The target is a DUF2384 domain-containing protein from an Acidobacteriota bacterium, and the sequence shown may be just one domain of it.

Target sequence: MATELKERVLSAEELMAEVAEVVQSPEVWLDTPNAQLGGIMPRAMLESAEGQEQLHNLVQMIKHGMFS

Starting design, a minibinder of 94 residues: SGVTIMAEVKSEEEAKELAREAFEKVSKDEEAKKGLEKLAAEIVEEYKDEPKLKLIIEVWEEPVNVYVYRPDGGFLDVIPVPSLEELVEIAEEN

Backbone model:
């Protein structure tokens, strides 16, 4: 592999696909306040690039069981 | 402020006990508590081919998320419950 770059921000569509890989009912989960987000609904994280990155990290944490 | 509790469970009874312990730290709503206990038992039944499960029950005031893993960390499921009303509905099913 020549290069690993971390410059790309996931689109909302790509992020929703990641959510669907983990959650069977994405709409329910997106509207359920989440303790890892400090009580914020995951859907609210879609409003900004920073929020989308945090949501991506949450989904990865869930997939790998990396709860603190 | 929320509560997260985690344990390996091998029976419906153990799963219900974990659910009760987690929920009692946050709320005194007895019907919703029964709903969470029932949900935990249903998860054990759904994944009964697994000899044990690792359950993570995360309660943020009213909403609950239950994360289900094999003991080795293999991911199985996430079950979100958005409100106490949904827990009460679970308790009243059947």
């Amino acid at each position: 592999m020549a290069t690993e770059l971390k410059e790309r921000v996931l689109s909302a569509e790509e992020l929703m696909a990641e959510v669907a890989e983990v959650v069977q009912s994405p709409e329910v989960w997106l509207d359920t306040p989440n303790a890892q987000l400090g009580g914020i609904m995951p859907r609210a994280m879609l409003e900004s690039a920073e929020g989308q990155e945090q949501l991506h990290n949450l989904v990865q944490m869930i997939k790998h069981g990396m709860f603190s | 402020s929320g509560v997260t509790i985690m344990a390996e469970v091998k029976s419906e009874e153990e799963a219900k006990e974990l659910a009760r312990e987690a929920f009692e730290k946050v709320s005194k709503d007895e019907e919703a508590k029964k709903g969470l206990e029932k949900l935990a038992a249903e998860i054990v039944e759904e994944y009964k081919d697994e000899p044990k499960l690792k359950l993570i029950i995360e309660v943020w005031e009213e909403p609950v998320n239950v994360y289900v893993y094999r003991p080795d960390g293999g991911f199985l499921d996430v079950i979100p419950v958005p409100s106490l009303e949904e827990l009460v509905e679970i308790a009243e099913e059947n």

The site on the target combines helical residues, including Val22, Val28, Trp29 and Ile62, with loop residues, including Thr32 through Gln36, Gly38, Gly39, Gly65 and Phe67. Every structure here, and every gain, loss or tie, is computed rather than measured. Each variant carries one replacement and is compared with the baseline, the best design up to that point.

Problem: What does p.Phe75Leu do in a loop of the binder?

Solution: It is predicted to improve binding and joins the baseline. Phenylalanine packs against target Val22 and Ile62, whereas leucine only grazes them and Lys63. Lighter contact does not itself explain the gain, though a smaller nonpolar group may fit more comfortably.

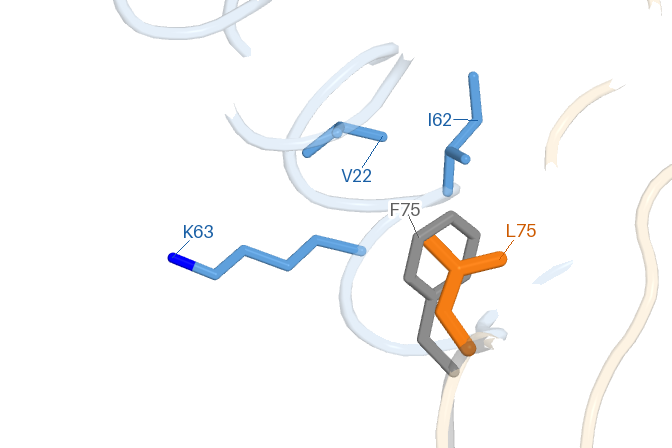
Close-up of p.Phe75Leu, with the old side chain gray, the new one orange, and target Val22, Ile62 and Lys63 blue. Only one of the repeated predictions is pictured each time, with dashes for its possible hydrogen bonds; a bond that most other predictions lack is treated as absent in the text.

Problem: How does p.Asn65Tyr fare on the binder's third strand?

Solution: Predicted affinity falls sharply. Asparagine skims target Trp29 and Thr32 through Asn34. Tyrosine presses against this stretch, hydrogen bonding to Asn34 and the backbone of Thr32 and Pro33. However, binder Tyr67 loses its bond to target Asn34, and binder Glu58 its packing on target Ala35. The ring may win its contacts by disturbing more useful ones.

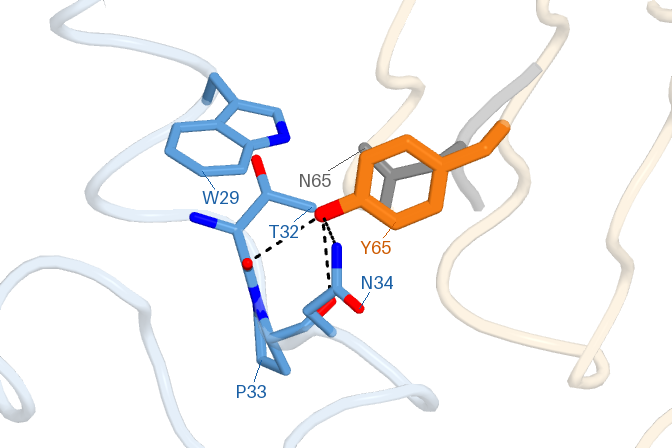
p.Asn65Tyr beside target Trp29, Thr32, Pro33 and Asn34.

Problem: Back in the binder's loop, what follows from p.Leu75Asn?

Solution: The variant ranks worse, so leucine stays. Both side chains lightly touch target Val22, Ile62 and Lys63, and binder Tyr69 gains packing on target Ile62. The contacts reveal no loss, but a polar amide plausibly suits the greasy valine and isoleucine less well.

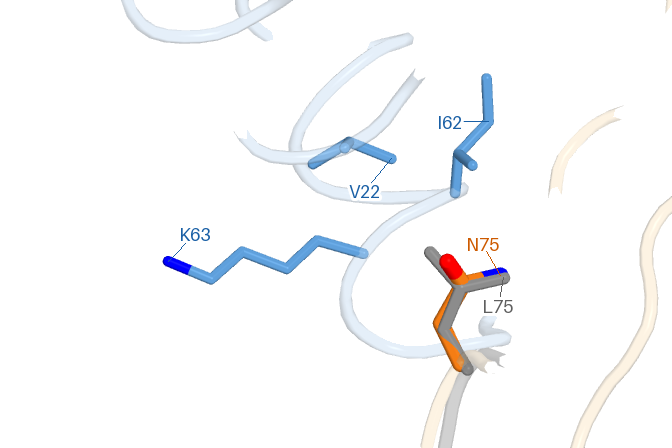
p.Leu75Asn near target Val22, Ile62 and Lys63.

Problem: What happens when p.Glu58Asp shortens an acid on the binder's second strand?

Solution: Predicted affinity rises, and the replacement is carried forward. Aspartate keeps the hydrogen bond and packing with target Gln36 but gives up packing on Ala35. Binder Thr4 gains a bond to target Gln36, perhaps because the shorter acid lets the strands settle closer. The gain comes although binder Tyr67 loses its bond to target Asn34 and binder Tyr69 its packing on target Phe67.

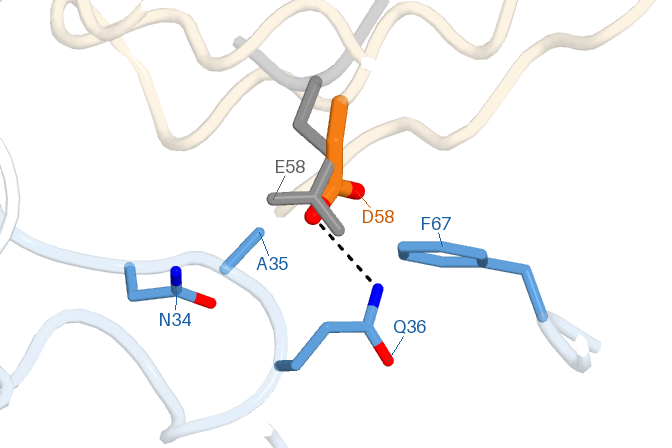
p.Glu58Asp with target Asn34, Ala35, Gln36 and Phe67.

Problem: On the binder's fourth strand, what is the effect of p.Pro80Val?

Solution: This is expected to be a weaker binder. Valine packs on target Val28, Trp29 and Thr32 just as proline does, and binder Pro63 adds contact with target Thr32. Since the partners are retained, proline's advantage may lie in its compact ring or its restraint of the backbone.

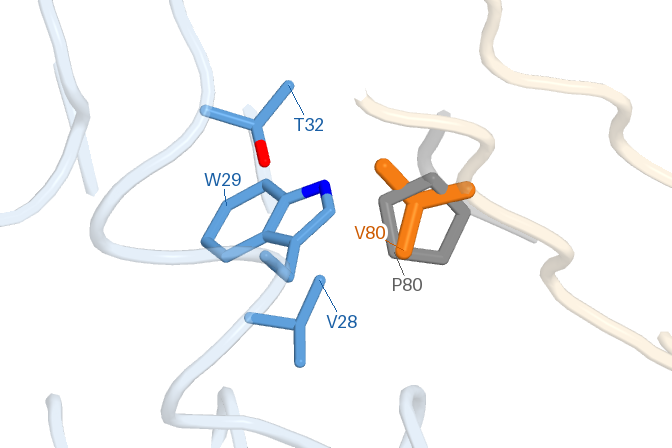
p.Pro80Val against target Val28, Trp29 and Thr32.

Problem: And p.Pro82Lys, in the binder loop that follows?

Solution: The replacement is predicted to impair binding. Proline rests on target Val28, while lysine reaches both Val28 and Thr32. That extra reach may not repay the cost of putting a flexible, charged chain in place of a rigid, nonpolar ring.

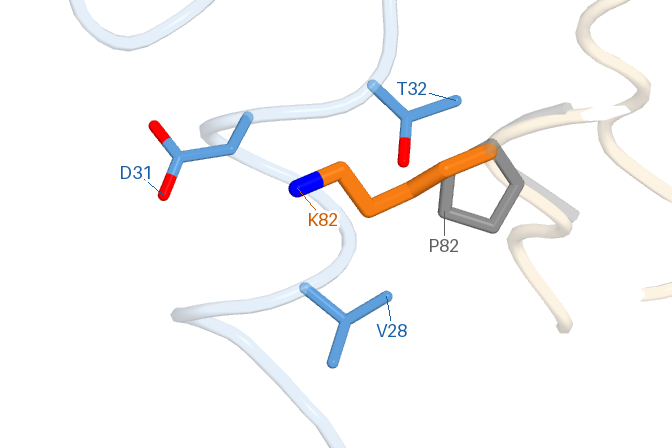
p.Pro82Lys near target Val28, Asp31 and Thr32.

Problem: Where does p.Val64Ala, on the binder's third strand, leave the design?

Solution: It ranks far worse. Valine just brushes target Thr32, and alanine makes no lasting contact with the target. So small a loss hardly explains the outcome. Valine favors strands and may be supporting the binder's own fold.

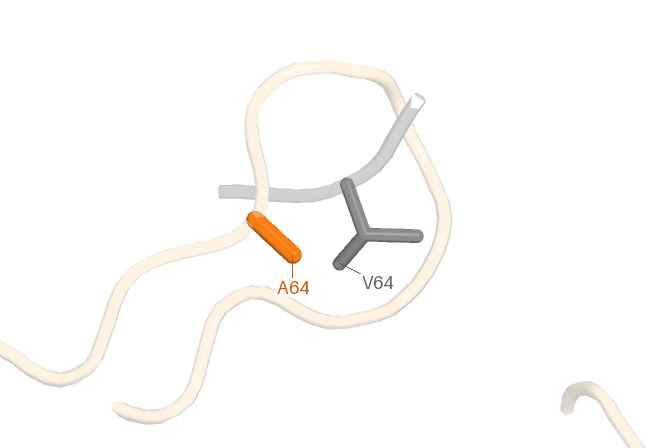
p.Val64Ala, with no target residue close enough to be drawn.

Problem: What comes of exchanging aromatic rings with p.Trp60Phe on the binder's second strand?

Solution: Predicted affinity is essentially unchanged, and the baseline keeps tryptophan. Either ring lies on target Ala35, Gly38 and Gly39. Glycines leave the backbone exposed, and a flat face of either size appears able to cover it.

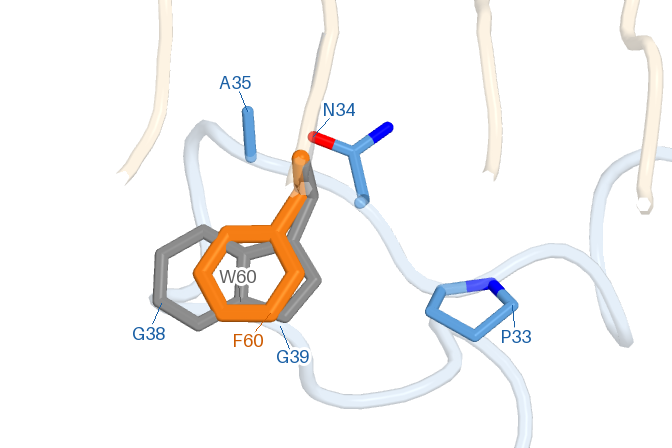
p.Trp60Phe with target Pro33, Asn34, Ala35, Gly38 and Gly39.

Problem: How does the binder's third strand respond to p.Tyr67His?

Solution: The change is expected to reduce affinity greatly. Histidine still packs on target Ile62 and Phe67, and binder Leu75 gains packing on target Val22. Although the partners remain, the smaller, more polar ring probably matches this hydrophobic surface poorly.

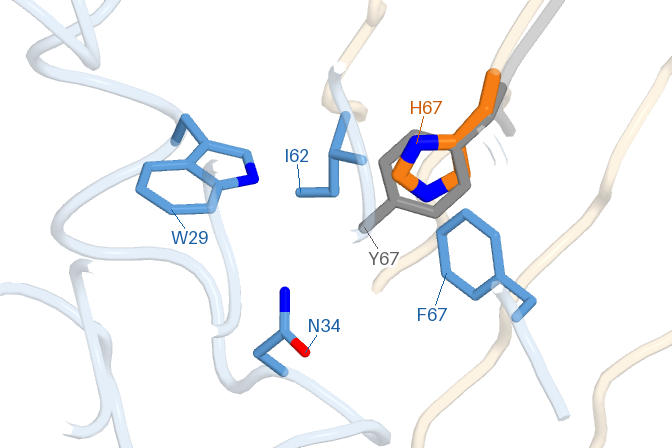
p.Tyr67His among target Trp29, Asn34, Ile62 and Phe67.

Problem: What does p.Lys54Arg do on the binder's second strand?

Solution: The variant ranks about level with the baseline and is not kept. Lysine scarcely meets target Gly65, whereas arginine hydrogen bonds to its backbone. Such a bond may do little more than replace one with water.

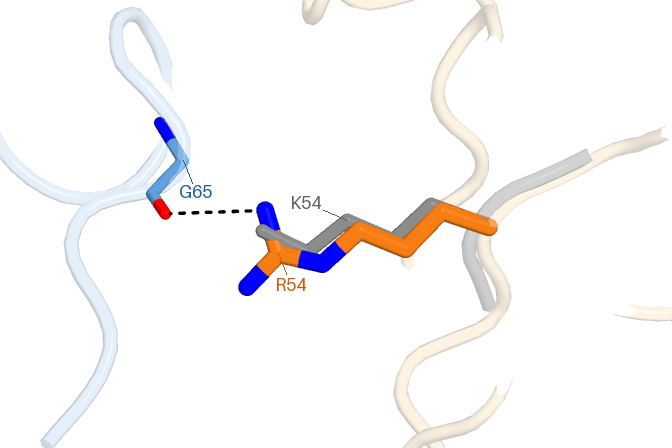
p.Lys54Arg next to target Gly65.

Problem: Returning to binder position 58, how does p.Asp58Tyr compare?

Solution: It is expected to be a much weaker binder. Tyrosine keeps the bond and packing with target Gln36 and, along with binder Tyr69, gains contact with target Phe67. Binder Thr4, however, loses its bond to target Gln36. A bulky ring may prevent the close approach that aspartate allows.

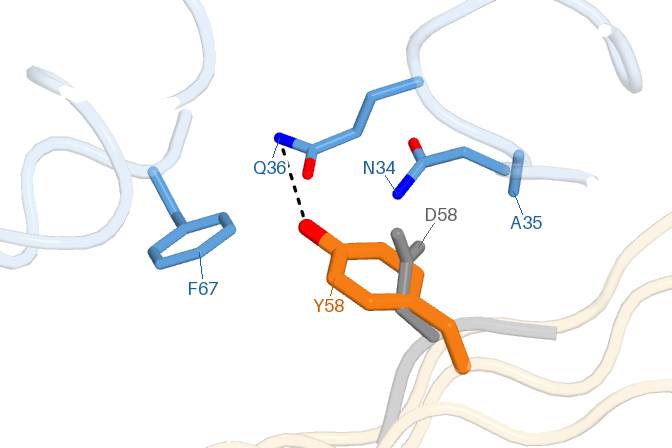
p.Asp58Tyr with target Asn34, Ala35, Gln36 and Phe67.

Problem: What is the result of p.Pro80Arg on the binder's fourth strand?

Solution: Predicted affinity drops steeply. Proline nestles against target Val28, Trp29 and Thr32, but the arginine variant cannot be placed reliably, so its contacts are unknown. A long, charged chain probably fits badly in this largely nonpolar spot, where even valine falls short.

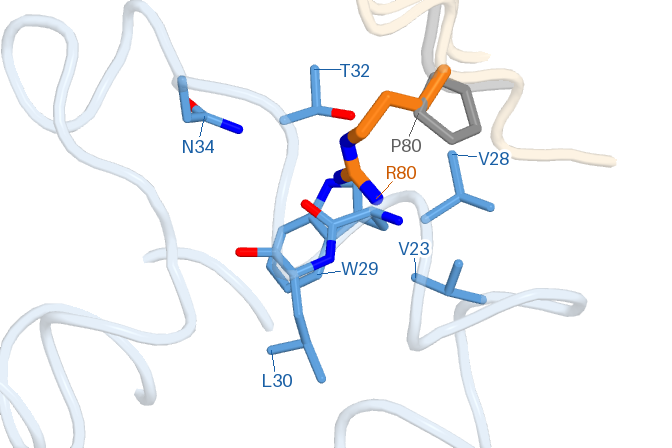
p.Pro80Arg laid onto the earlier design's pose, near target Val23, Val28, Trp29, Leu30, Thr32 and Asn34.

Problem: What if p.Asp58Lys reverses the charge on the binder's second strand?

Solution: This is predicted to impair binding severely. Lysine packs on target Gln36 and Phe67, but neither it nor binder Thr4 hydrogen bonds to that glutamine. With aspartate ahead of glutamate, tyrosine and lysine, the position seems to favor a short hydrogen bond acceptor.

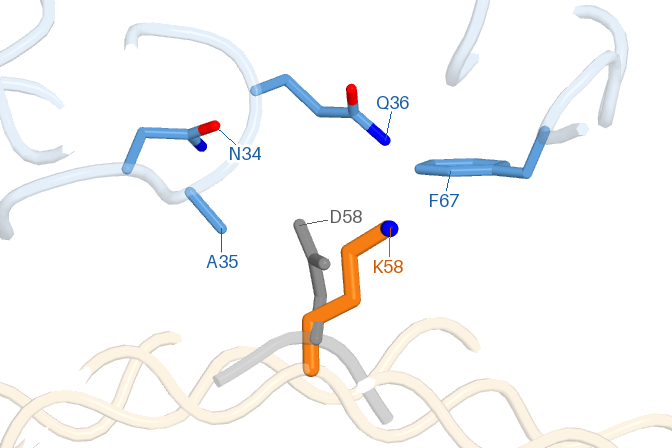
p.Asp58Lys with target Asn34, Ala35, Gln36 and Phe67.

Problem: How does p.Tyr67Trp perform on the binder's third strand?

Solution: The variant ranks far below the baseline. Tryptophan retains tyrosine's packing on target Ile62 and Phe67 and extends to Gln36. As histidine also fares badly, the site may need tyrosine's particular shape or hydroxyl, beyond an aromatic ring alone.

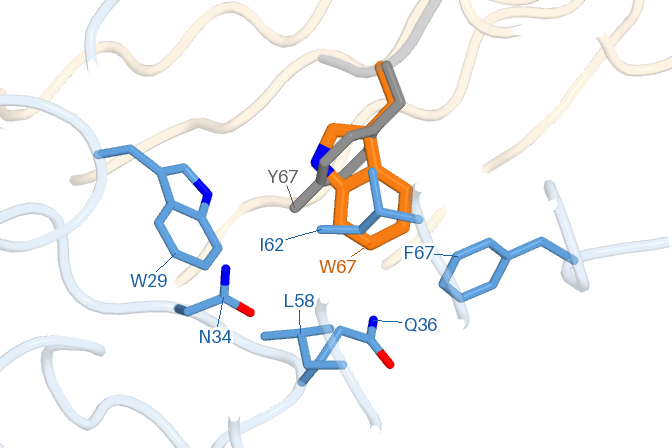
p.Tyr67Trp among target Trp29, Asn34, Gln36, Leu58, Ile62 and Phe67.

Problem: On the binder's first strand, what does p.Met6Arg bring?

Solution: Predicted affinity holds about steady, and methionine stays. It has only glancing contact with target Phe67, while arginine packs on that residue and bonds to the backbone of Phe67 and Ser68. The cost of ordering a long side chain and the target's tail may cancel the benefit.

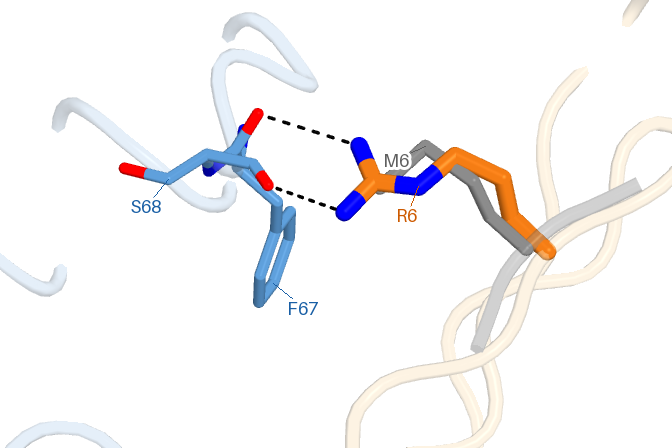
p.Met6Arg beside target Phe67 and Ser68.

Problem: What follows from p.Tyr69Leu on the binder's third strand?

Solution: The replacement is expected to reduce affinity. Tyrosine hydrogen bonds to the backbone of target Ile62 and packs on Gly65. Leucine touches target Gly65 and Phe67 but has no hydroxyl, and the missing bond is a likely cause.

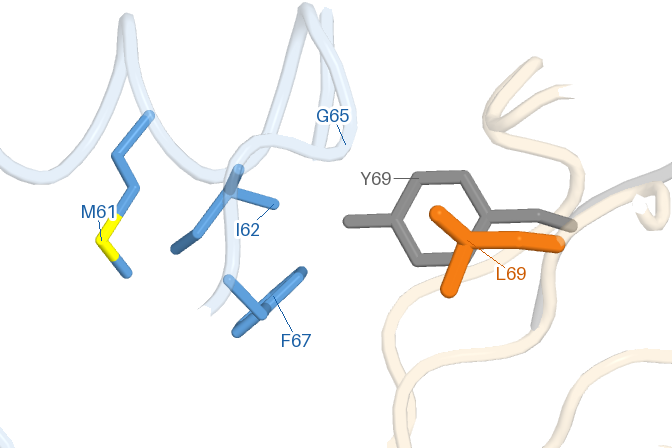
p.Tyr69Leu with target Met61, Ile62, Gly65 and Phe67.

Problem: What happens when p.Ile56Ala trims a side chain on the binder's second strand?

Solution: It is expected to enhance affinity and enters the baseline. Alanine still packs on target Phe67, which binder Thr4 now reaches too. Binder Asp58 trades its bond to target Gln36 for packing on Ala35 and a bond to that residue's backbone. Less bulk may let the sheet sit more snugly against the target.

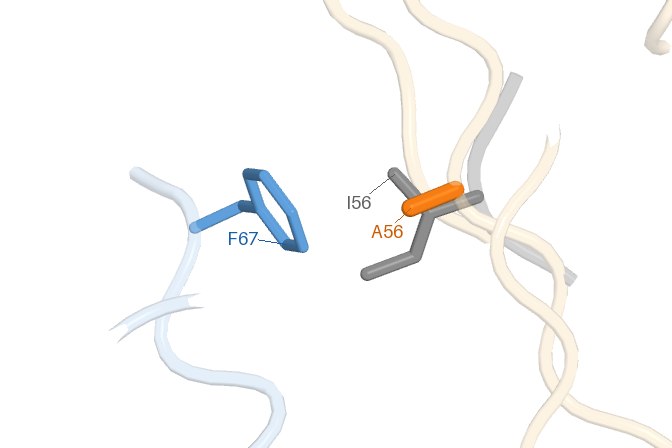
p.Ile56Ala facing target Phe67.

Problem: How does p.Val59Thr fare on that same binder strand?

Solution: The result is predicted to be a far weaker binder. Both residues make only faint contact with target Ala35, but their neighbors shift. Binder Asp58 leaves target Ala35 and bonds to Gln36 again, and binder Trp60 loses its packing on target Pro33. A hydroxyl in place of a methyl may unsettle the strand that positions them.

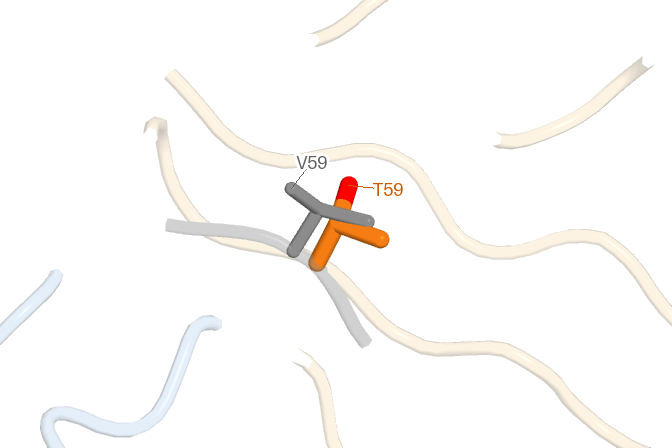
p.Val59Thr, with no target residue near enough to be shown.

Problem: What does p.Trp60Ser do one position further along the binder?

Solution: Predicted affinity falls a long way. Tryptophan covers target Pro33, Ala35, Gly38 and Gly39, while serine reaches only Ala35. Binder Asp58 moves from target Ala35 to Gln36, and binder Tyr67 loses a hydrogen bond to target Trp29. Given that phenylalanine is tolerated in an earlier baseline, a broad aromatic face appears to be what counts.

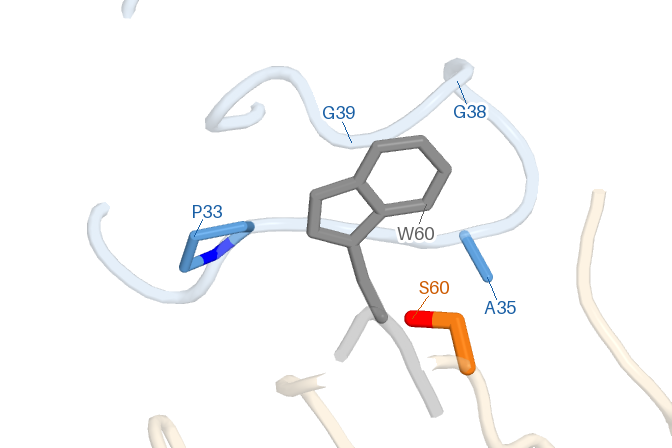
p.Trp60Ser over target Pro33, Ala35, Gly38 and Gly39.

The best design overall combines p.Phe75Leu, p.Glu58Asp and p.Ile56Ala. It ranks far better than the start, and its interface is predicted with confidence.

Final sequence: SGVTIMAEVKSEEEAKELAREAFEKVSKDEEAKKGLEKLAAEIVEEYKDEPKLKLAIDVWEEPVNVYVYRPDGGLLDVIPVPSLEELVEIAEEN

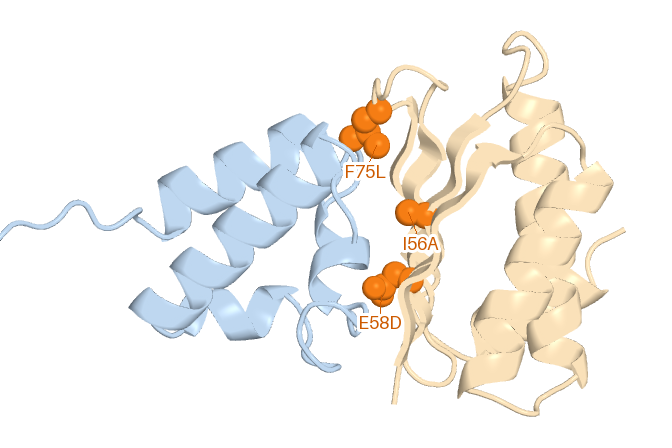
The whole final complex, with the target pale blue, the binder pale orange, and side chains that differ from the start as orange spheres.

For this target, the predictions favor a close-fitting sheet with well-placed aromatic rings. Binder position 60 needs tryptophan or phenylalanine over target Ala35, Gly38 and Gly39. Binder positions 67 and 69 do best with tyrosines packing on target Ile62 and Phe67. In the final model, the first hydrogen bonds to target Trp29 and Asn34, and the second to the Ile62 backbone. Prolines are preferred at binder positions 80 and 82, on the patch around target Val28 and Thr32.

Elsewhere in the binder, modest size is favored: alanine at 56 against target Phe67, aspartate at 58 beside target Ala35 and Gln36, and leucine at 75. Binder Val59 and Val64 are worth keeping despite their slight contact with the target.

The predictions argue against tyrosine at binder positions 58 or 65, against the positive side chains tried at 58, 80 and 82, and against small or polar substitutes for the key rings and valines. Extra contacts alone are a poor guide, since the new backbone hydrogen bonds from arginine at binder positions 6 and 54 leave predicted affinity about where it was.